Swaps in a nanobody against bacterial ribosomal protein bL21

The target is the bacterial large ribosomal subunit protein bL21.

Target sequence: MYAVVRTGGQQYRVSTGDTITVKRLEAEVGAEVELSDILLIAGGDAGPQIGAPVVDGAVVRARVDSHQKGDKRETFKYIRRHRSRVRRGFRPSETTLTITAVEA

Starting nanobody, numbered sequentially rather than by an antibody scheme: EVQLVESGGGLVQPGGSLRLSCTTSTSIIDFWLMGWYRQAPGKQRELVASIESDGEEYYADSMKGRFTISRDNARNTVFLEMNNLTTEDTAVYYCNAVTFDEGEELHIYWGQGTQVTVSS

Co-folded model of the target and the binder:
């Protein structure tokens, strides 16, 4: 059984025991959170369930494993006084989750 | 834009049969899952039957043995054959289609619905 969930504007296909990295969530490490935007539940005996807009009665729970900055990414910024381009590194804020339950 | 057009609904007597059709504006092969849902007055929308692109079929328990889903890839059409209809089958029947795009993003499409009325 798996779910497709939306968080931080992105979709994730998840089963119990999976680890995913998402846009930073406002929960403490070790906390359990519920992922509320469940778009699909599938791979079970009852057949696929699709959201309209979300799947009612479905539950996806996850444990917060860590918060971190992601891999360094480059952006370009044009400096108006000078014709040089400035490369800026930034690291997006992330949360790593372990999926603890996918229930329909 | 993806469009789903249902047809074949109408009035039928108890014990009768109907065949619903749903034609897609794009190739039906592109959809991982297609299906039929229904919504009776005062009830939530419920699954009737669904069919995956590999031909795997799923039925709600109350529909097994009475309803058959099928797809015709050449005609971009999914069908629902409904037999031994009762008044409890009266509802609006909706076609739906589900795909993952090249970025693996899920997309869900719904038709406008077709009325099925079972009445003596």
């Amino acid at each position: 059984m798996y779910a497709v969930v939306r968080t931080g504007g992105q979709q994730y296909r998840v089963s119990t025991g999976d680890t995913i990295t998402v846009k930073r969530l406002e929960a403490e490490v070790g906390a359990e959170v519920e992922l509320s935007d469940i778009l699909l539940i599938a791979g079970g005996d009852a057949g696929p369930q699709i959201g309209a807009p979300v799947v009612d009665g479905a539950v996806v729970r996850a444990r917060v494993d860590s918060h971190q900055k992601g891999d360094k990414r480059e952006t370009f910024k044009y400096i108006r006084r000078h014709r040089s381009r400035v490369r800026r590194g930034f690291r997006p804020s992330e949360t790593t989750l372990t999926i603890t339950a996918v229930e329909a | 834009e993806v469009q789903l057009v249902e047809s074949g609904g109408g009035l039928v007597q108890p014990g009768g049969s109907l065949r619903l059709s749903c034609t897609t504006s794009t190739s039906i092969i592109d959809f991982w899952l297609m299906g039929w849902y229904r919504q009776a007055p005062g009830k939530q929308r419920e699954l009737v039957a669904s069919i995956e692109s590999d031909g795997e079929e799923y039925y709600a328990d109350s529909m097994k043995g009475r309803f058959t889903i099928s797809r015709d890839n050449a005609r971009n059409t999914v069908f629902l054959e409904m037999n031994n209809l009762t008044t409890e089958d009266t509802a609006v029947y909706y076609c739906n289609a589900v795909t993952f795009d090249e970025g693996e993003e899920l997309h869900i499409y719904w038709g406008q619905g077709t009325q099925v009325t079972v009445s003596s």

All structures and binding effects described here are predicted by computation, and none has been measured in a laboratory.

What does Val98→Ile do in the nanobody's CDR3 loop? Predicted binding stays about the same, so the starting design is kept. Valine rests against the target's Ile50, and the longer isoleucine reaches Leu40 as well. The nanobody also repositions: its Trp32 leaves the target's Pro48 for Tyr2, Val4 and Arg13, and its Trp110 loses the target's Ala52. These gains and losses may simply cancel.

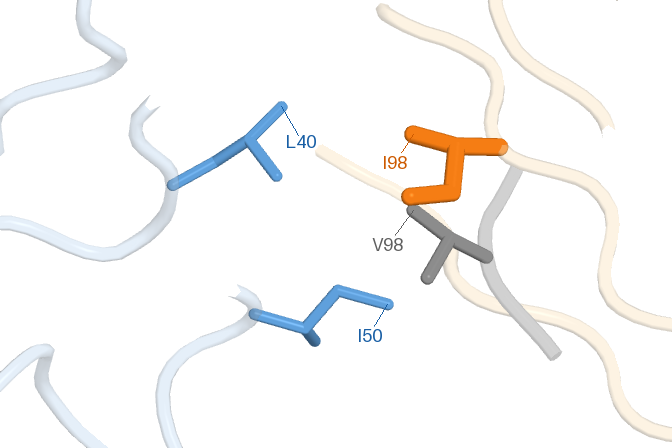
Val98→Ile beside Leu40 and Ile50, with the old side chain in gray, the new one in orange and the target's residues in blue. Here and below, any dashes link polar atoms that lie close in one sampled model; the description keeps to bonds found in a majority of the models.

How does Trp32→Asp, in CDR1, compare with the starting design? It is predicted to bind more tightly and becomes the best design so far. Tryptophan lies against the target's Leu40 and Pro48, whereas aspartate makes no lasting contact. The nanobody's Leu47 and Ser50 now meet Pro48, and its Tyr58 trades Pro48 for the target's Asp45, while Val98 and Trp110 each lose a contact. Removing the bulky ring may let the rest of the surface settle better.

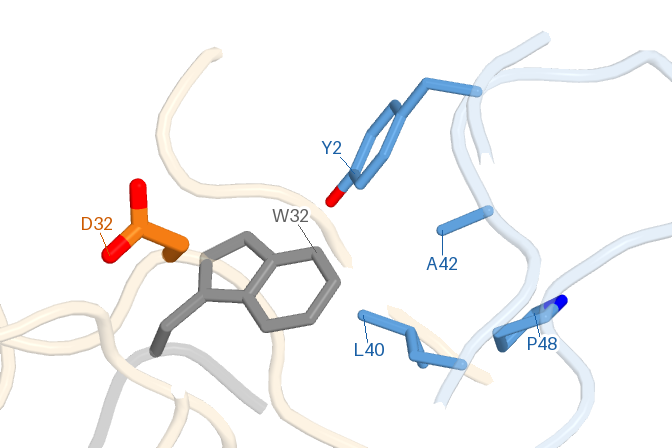
Trp32→Asp with the target's Tyr2, Leu40, Ala42 and Pro48.

With Asp32 in place, what follows from Phe100→Leu in CDR3? The mutant is predicted to bind much more weakly and is dropped. Phenylalanine contacts the target's Val4 and Arg13. Leucine keeps Arg13 but exchanges Val4 for Tyr2, and the nanobody's Glu104 loses its salt bridge to Arg13. A flat aromatic ring can lie along an arginine side chain, so hydrophobicity alone is probably not enough here.

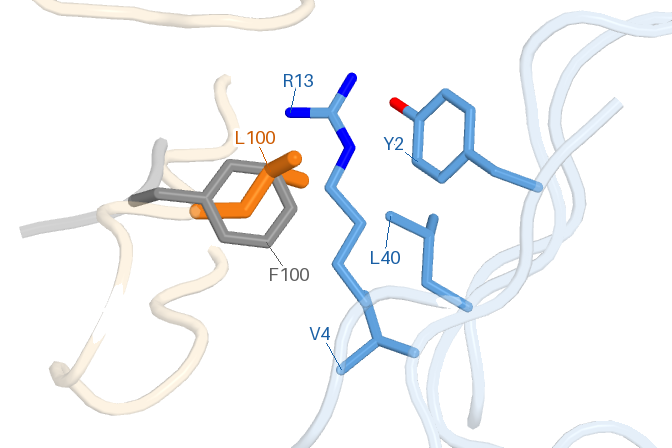
Phe100→Leu with the target's Tyr2, Val4, Arg13 and Leu40.

What about Phe100→Ser at the same position? The calculation strongly disfavors it, and Phe100 stays. No reliable bound arrangement emerges, so there are no new contacts to examine. Small, polar serine presumably cannot cover the target's Val4 and Arg13 as the ring does. Together with the leucine result, this suggests that the ring anchors the loop.

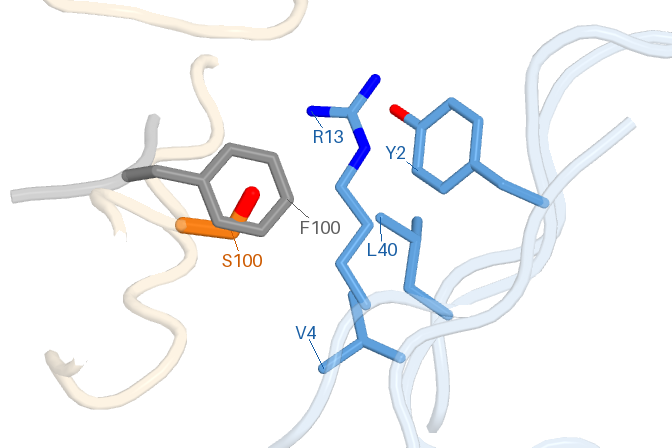
Phe100→Ser with the target's Tyr2, Val4, Arg13 and Leu40.

How does Asn96→Val, at the base of CDR3, fare? It is predicted to bind more weakly and is not kept. Both side chains touch the target's Ile50. In the mutant, the nanobody's Leu33 and Val98 also reach Ile50 and its Tyr37 forms a hydrogen bond to that residue's backbone, while Tyr58 loses the target's Asp45. A hydrophobic swap beside an isoleucine looks sensible, and the contacts do not readily explain the setback.

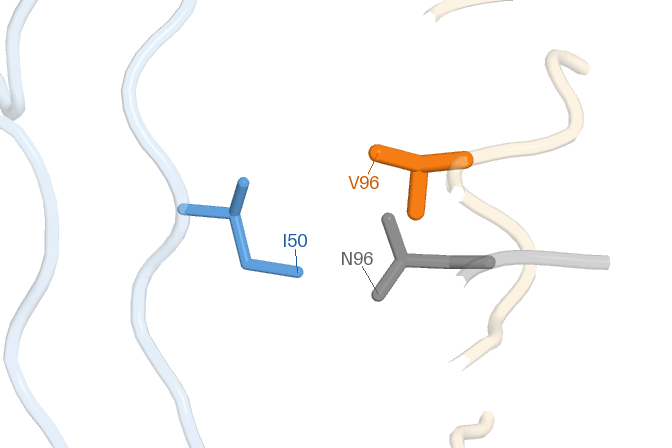
Asn96→Val beside the target's Ile50.

What happens when Tyr58→Phe removes a hydroxyl group from CDR2? The calculation shows no clear preference, so tyrosine remains. Tyrosine lies against Asp45 and Gly47 in a loop of the target, and phenylalanine keeps both while adding Ala46. The hydroxyl appears to contribute little in this design.

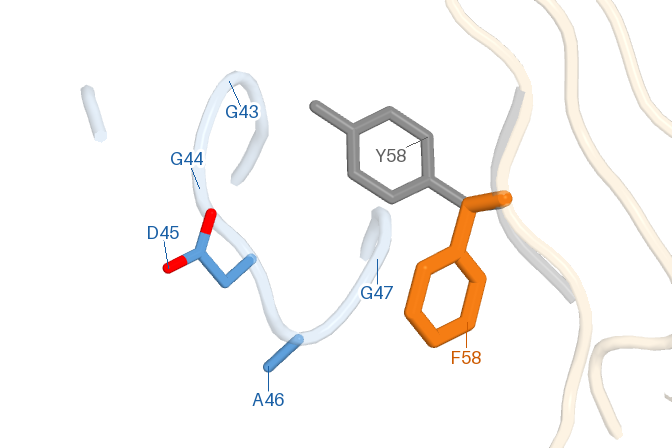
Tyr58→Phe along the target's loop from Gly43 to Gly47.

What is the effect of Tyr58→Ser + Val98→Tyr + Phe100→Leu + Leu106→Val? This mutant is predicted to bind far more weakly and is set aside. It cannot be placed on the target with any certainty. Among the residues replaced is CDR3's Leu106, which nestles against the target's Val4, Leu39 and Leu40 and makes a backbone hydrogen bond to Gln11. Shorter valine might fill that site poorly, but Phe100→Leu is very damaging alone, so the other swaps cannot be judged.

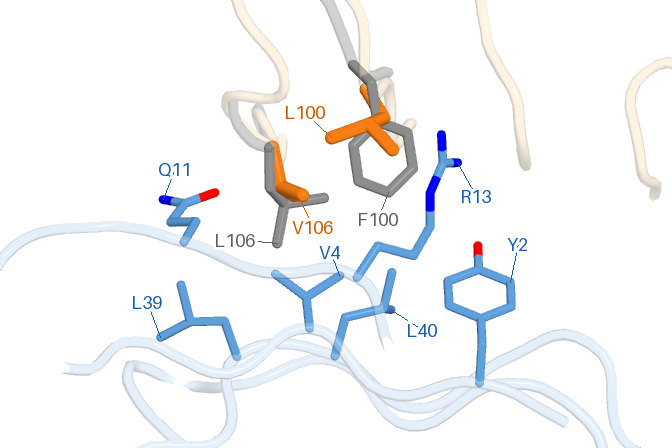
Leu106→Val + Phe100→Leu laid onto the earlier design's pose, with the target's Tyr2, Val4, Gln11, Arg13, Leu39 and Leu40.

What comes of Glu105→Gly in CDR3? The calculation favors it, and it joins Asp32 in the best design so far. Glutamate and glycine both merely graze the target's Gln11, so the notable changes lie elsewhere. The nanobody's Asp32 takes over from Glu104 in a salt bridge with the target's Arg13, its Glu52 bonds to the backbone of Gly43, and its Phe100 reaches Gln11. The framework residues Tyr37 and Trp110 let go of the target's Ile50. Glycine permits backbone angles that other residues resist, which may help the loop seat itself.

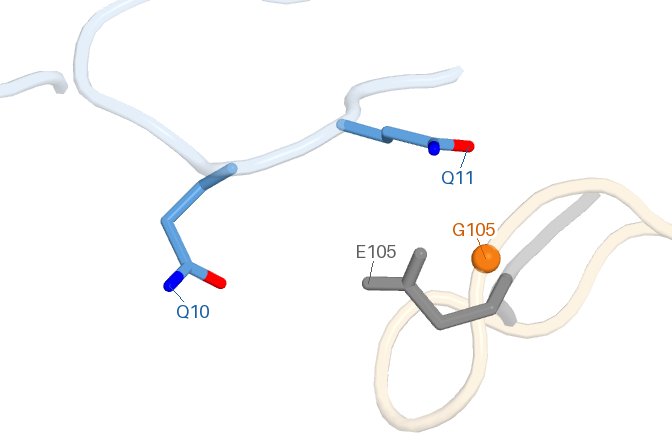
Glu105→Gly near the target's Gln10 and Gln11.

How does Val98→Phe perform in this new setting? It is predicted to bind more weakly, so valine is retained. Valine now only brushes the target's Leu40 and Ile50. Phenylalanine makes firmer contact with Leu40, but the nanobody's Leu106 loses the target's Val4. With these particular neighbors, the larger ring may disturb an existing fit.

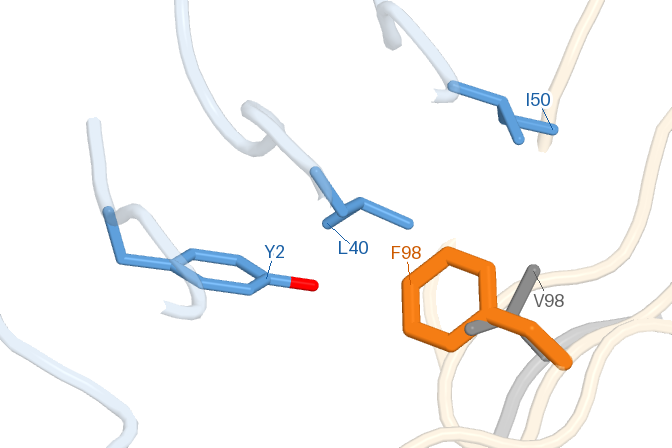
Val98→Phe with the target's Tyr2, Leu40 and Ile50.

What does the charge reversal Glu56→Lys do in CDR2? Predicted binding is essentially unchanged, and the swap is not adopted. Neither side chain holds a persistent contact with the target, which probably explains why the sign of the charge matters so little in this design.

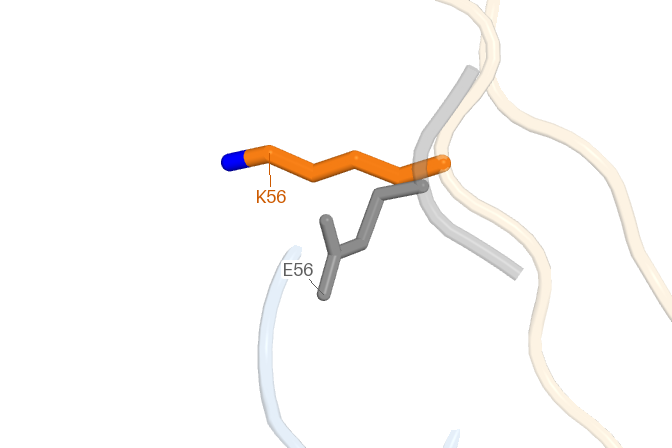
Glu56→Lys, with no target residue close enough to be drawn.

What is the result of Gly105→Ser? The calculation disfavors it, and glycine stays. Serine skims the target's Gln11 just as glycine does, but the contacts that came with glycine disappear: the nanobody's Asp32, Glu52 and Phe100 lose the target's Arg13, Gly43 and Gln11, respectively. Tyr37 and Trp110 return to the target's Ile50. Since even a small, uncharged side chain undoes these changes, glycine's benefit probably comes from backbone freedom more than from removing glutamate's charge.

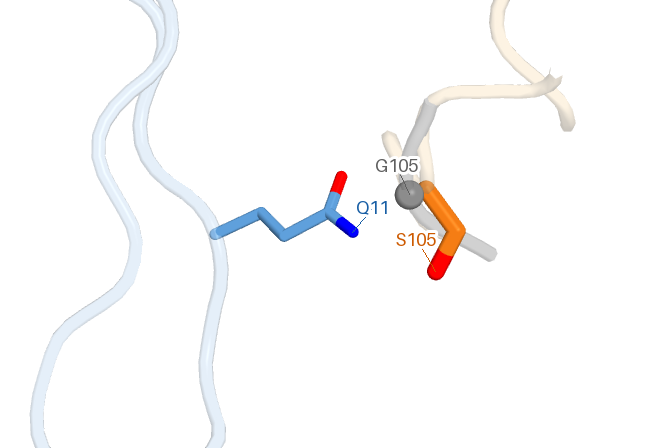
Gly105→Ser beside the target's Gln11.

How does Leu33→Asn + Ser53→Asp + Glu56→Lys + Val98→Phe compare? It is predicted to bind more tightly, and all four swaps enter the best design so far. Phe98 now spreads across the target's Leu40, Ala42, Pro48 and Ile50, and Lys56 forms a salt bridge with the target's Asp45. In CDR1, Asn33 touches Pro48 more lightly than leucine does, while Asp53 in CDR2, like the serine it replaces, has no regular partner. Tyr37 and Trp110 regain Ile50, although Leu47 loses Pro48 and Glu52 and Tyr58 each lose a hydrogen bond to the target's backbone.

Phe98 alone is disfavored and Lys56 alone is neutral, so context evidently matters. Perhaps giving up Leu33 leaves room for the ring beside Pro48, but no single swap can take the credit.

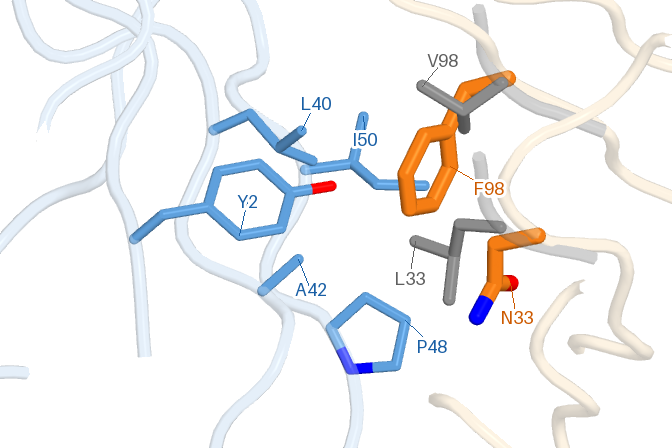
Val98→Phe + Leu33→Asn with the target's Tyr2, Leu40, Ala42, Pro48 and Ile50.

Where does Asn33→Met + Phe98→Pro + Phe100→Arg + Ile108→Val lead? The mutant is heavily disfavored by the calculation and is discarded. Pro98 gives up the ring's broad hydrophobic contact and, like Val108, only brushes the target's Ile50. Arg100 keeps the target's Val4 and Gln11 but loses Tyr12 and Arg13, whose positive charge may repel it. The nanobody shifts, with Tyr37 leaving Ile50 and Leu106 leaving Val4. New contacts from Met33 and Leu47 to the target's Pro48, and from Glu52 to its Tyr2, do not compensate. Losing both CDR3 rings is a plausible cause, though the swaps cannot be separated.

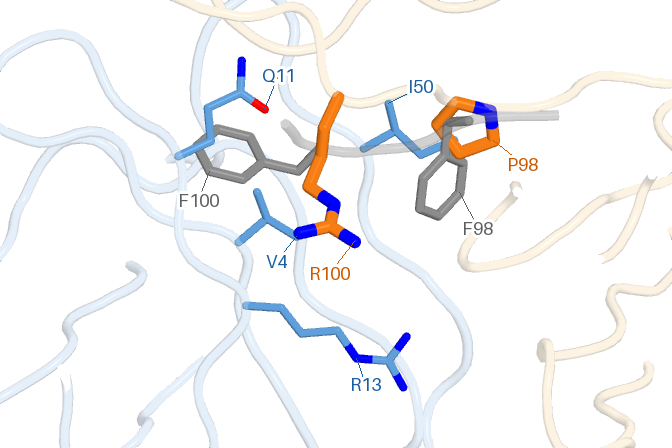
Phe100→Arg + Phe98→Pro with the target's Val4, Gln11, Arg13 and Ile50, the old binder laid onto the new pose.

What does Tyr58→Phe do now that its surroundings have changed? Once again the prediction hardly moves, and tyrosine is kept. In this design tyrosine lies along the target's Gly44, Asp45, Ala46 and Gly47 and forms a hydrogen bond to the backbone of Gly44. Phenylalanine loses Gly44 but holds the other three, suggesting that the hydrogen bond is dispensable.

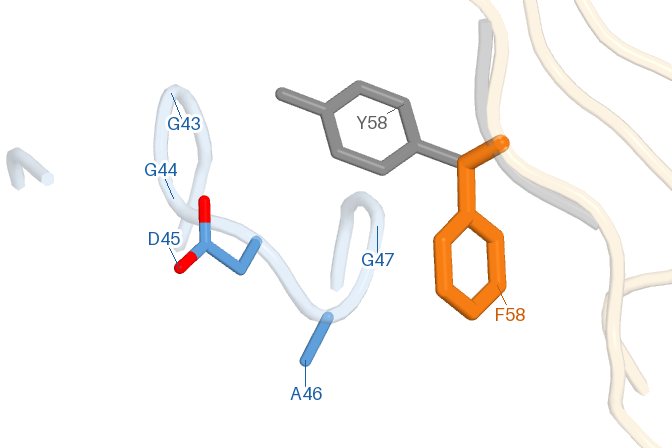
Tyr58→Phe beside the target's Gly43, Gly44, Asp45, Ala46 and Gly47.

How does the smaller, polar replacement Tyr58→Asn fare? It is predicted to bind about as tightly as the best design so far, which stands. Asparagine touches the target's Gly47 and forms a hydrogen bond to the backbone of Asp45, while the nanobody's Leu47 regains the target's Pro48. A glycine-rich loop leaves much of its backbone accessible, so polar contact may substitute for a ring here.

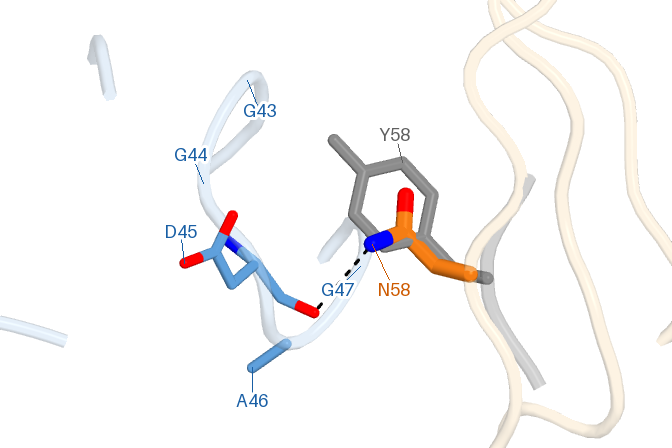
Tyr58→Asn next to the target's loop from Gly43 to Gly47.

What changes with Ile108→Thr in CDR3? The calculation rates the two designs about equally, and isoleucine remains. Isoleucine sits against the target's Ile50, which the smaller threonine scarcely reaches, and the nanobody's Leu106 loses the target's Val4. Ile50 is also covered by the nanobody's Tyr37, Phe98 and Trp110, which may make this one contact expendable.

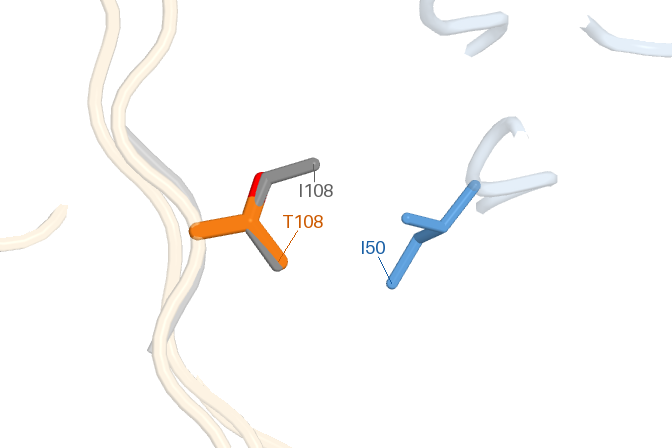
Ile108→Thr beside the target's Ile50.

And what of Tyr58→His? Predicted binding is again about level, so the swap is not carried forward. Histidine lies against the target's Asp45, Ala46 and Gly47, and replaces tyrosine's hydrogen bond to Gly44 with bonds to the backbone of Asp45 and Ala46. The loop seems to accept several ways of being held.

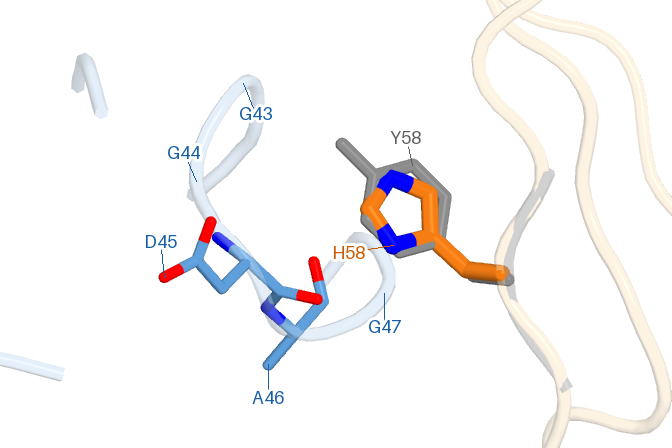
Tyr58→His along the target's loop from Gly43 to Gly47.

What is the outcome of Asn33→Lys + Tyr58→Glu + Gly105→Ala + Leu106→Ile? It is predicted to bind much more weakly and is not kept. No dependable complex is modelled, so any explanation rests on the old contacts. Glu58 would bring a negative charge near the target's Asp45, Ala105 would remove glycine's freedom, and Ile106 would change the shape presented to the target's Val4, Leu39 and Leu40. Lys33 would add a charge near the target's nonpolar Pro48. Any of these could contribute.

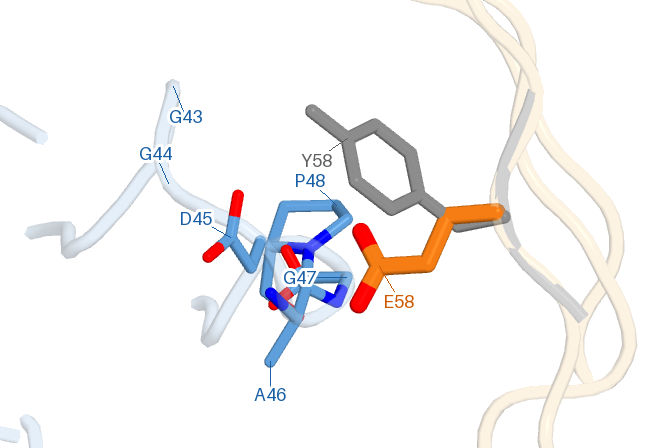
Tyr58→Glu laid onto the earlier design's pose, with the target's loop from Gly43 to Pro48.

The best design overall carries Trp32→Asp + Leu33→Asn + Ser53→Asp + Glu56→Lys + Val98→Phe + Glu105→Gly. It is predicted to bind far more tightly than the starting nanobody, and its interface is modelled with confidence.

Final sequence: EVQLVESGGGLVQPGGSLRLSCTTSTSIIDFDNMGWYRQAPGKQRELVASIEDDGKEYYADSMKGRFTISRDNARNTVFLEMNNLTTEDTAVYYCNAFTFDEGEGLHIYWGQGTQVTVSS

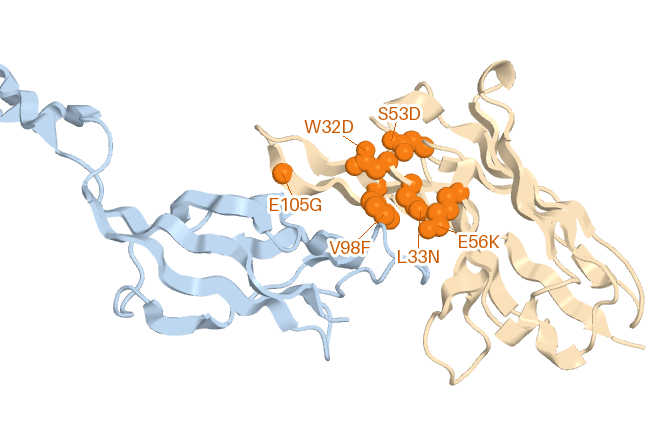
The whole final complex, with the target in pale blue, the nanobody in pale orange and the side chains that differ from the start as orange spheres.

Against bL21, the predictions favor a hydrophobic CDR3 surface with complementary charges around it. The clearest preference is for the aromatic ring of Phe100, against the target's Val4, Gln11, Tyr12 and Arg13. Leu106 occupies the site formed by the target's Val4, Leu39 and Leu40 and bonds through its backbone to Gln11, although it is never swapped alone. Phe98 covers the target's Leu40, Ala42, Pro48 and Ile50, but is favored only together with the swaps at 33, 53 and 56. The nanobody's Tyr37, Ile108 and Trp110 complete the cover over Ile50.

Around this core, the predictions favor glycine at nanobody position 105 and aspartate over tryptophan at 32. In the final model Asp32 pairs with the target's Arg13, and Lys56 with its Asp45. Position 58 accepts tyrosine, phenylalanine, asparagine or histidine, and 108 tolerates threonine. The predictions argue against leucine or serine at 100, serine or glutamate at 105, valine at 96, and phenylalanine at 98 without its accompanying swaps.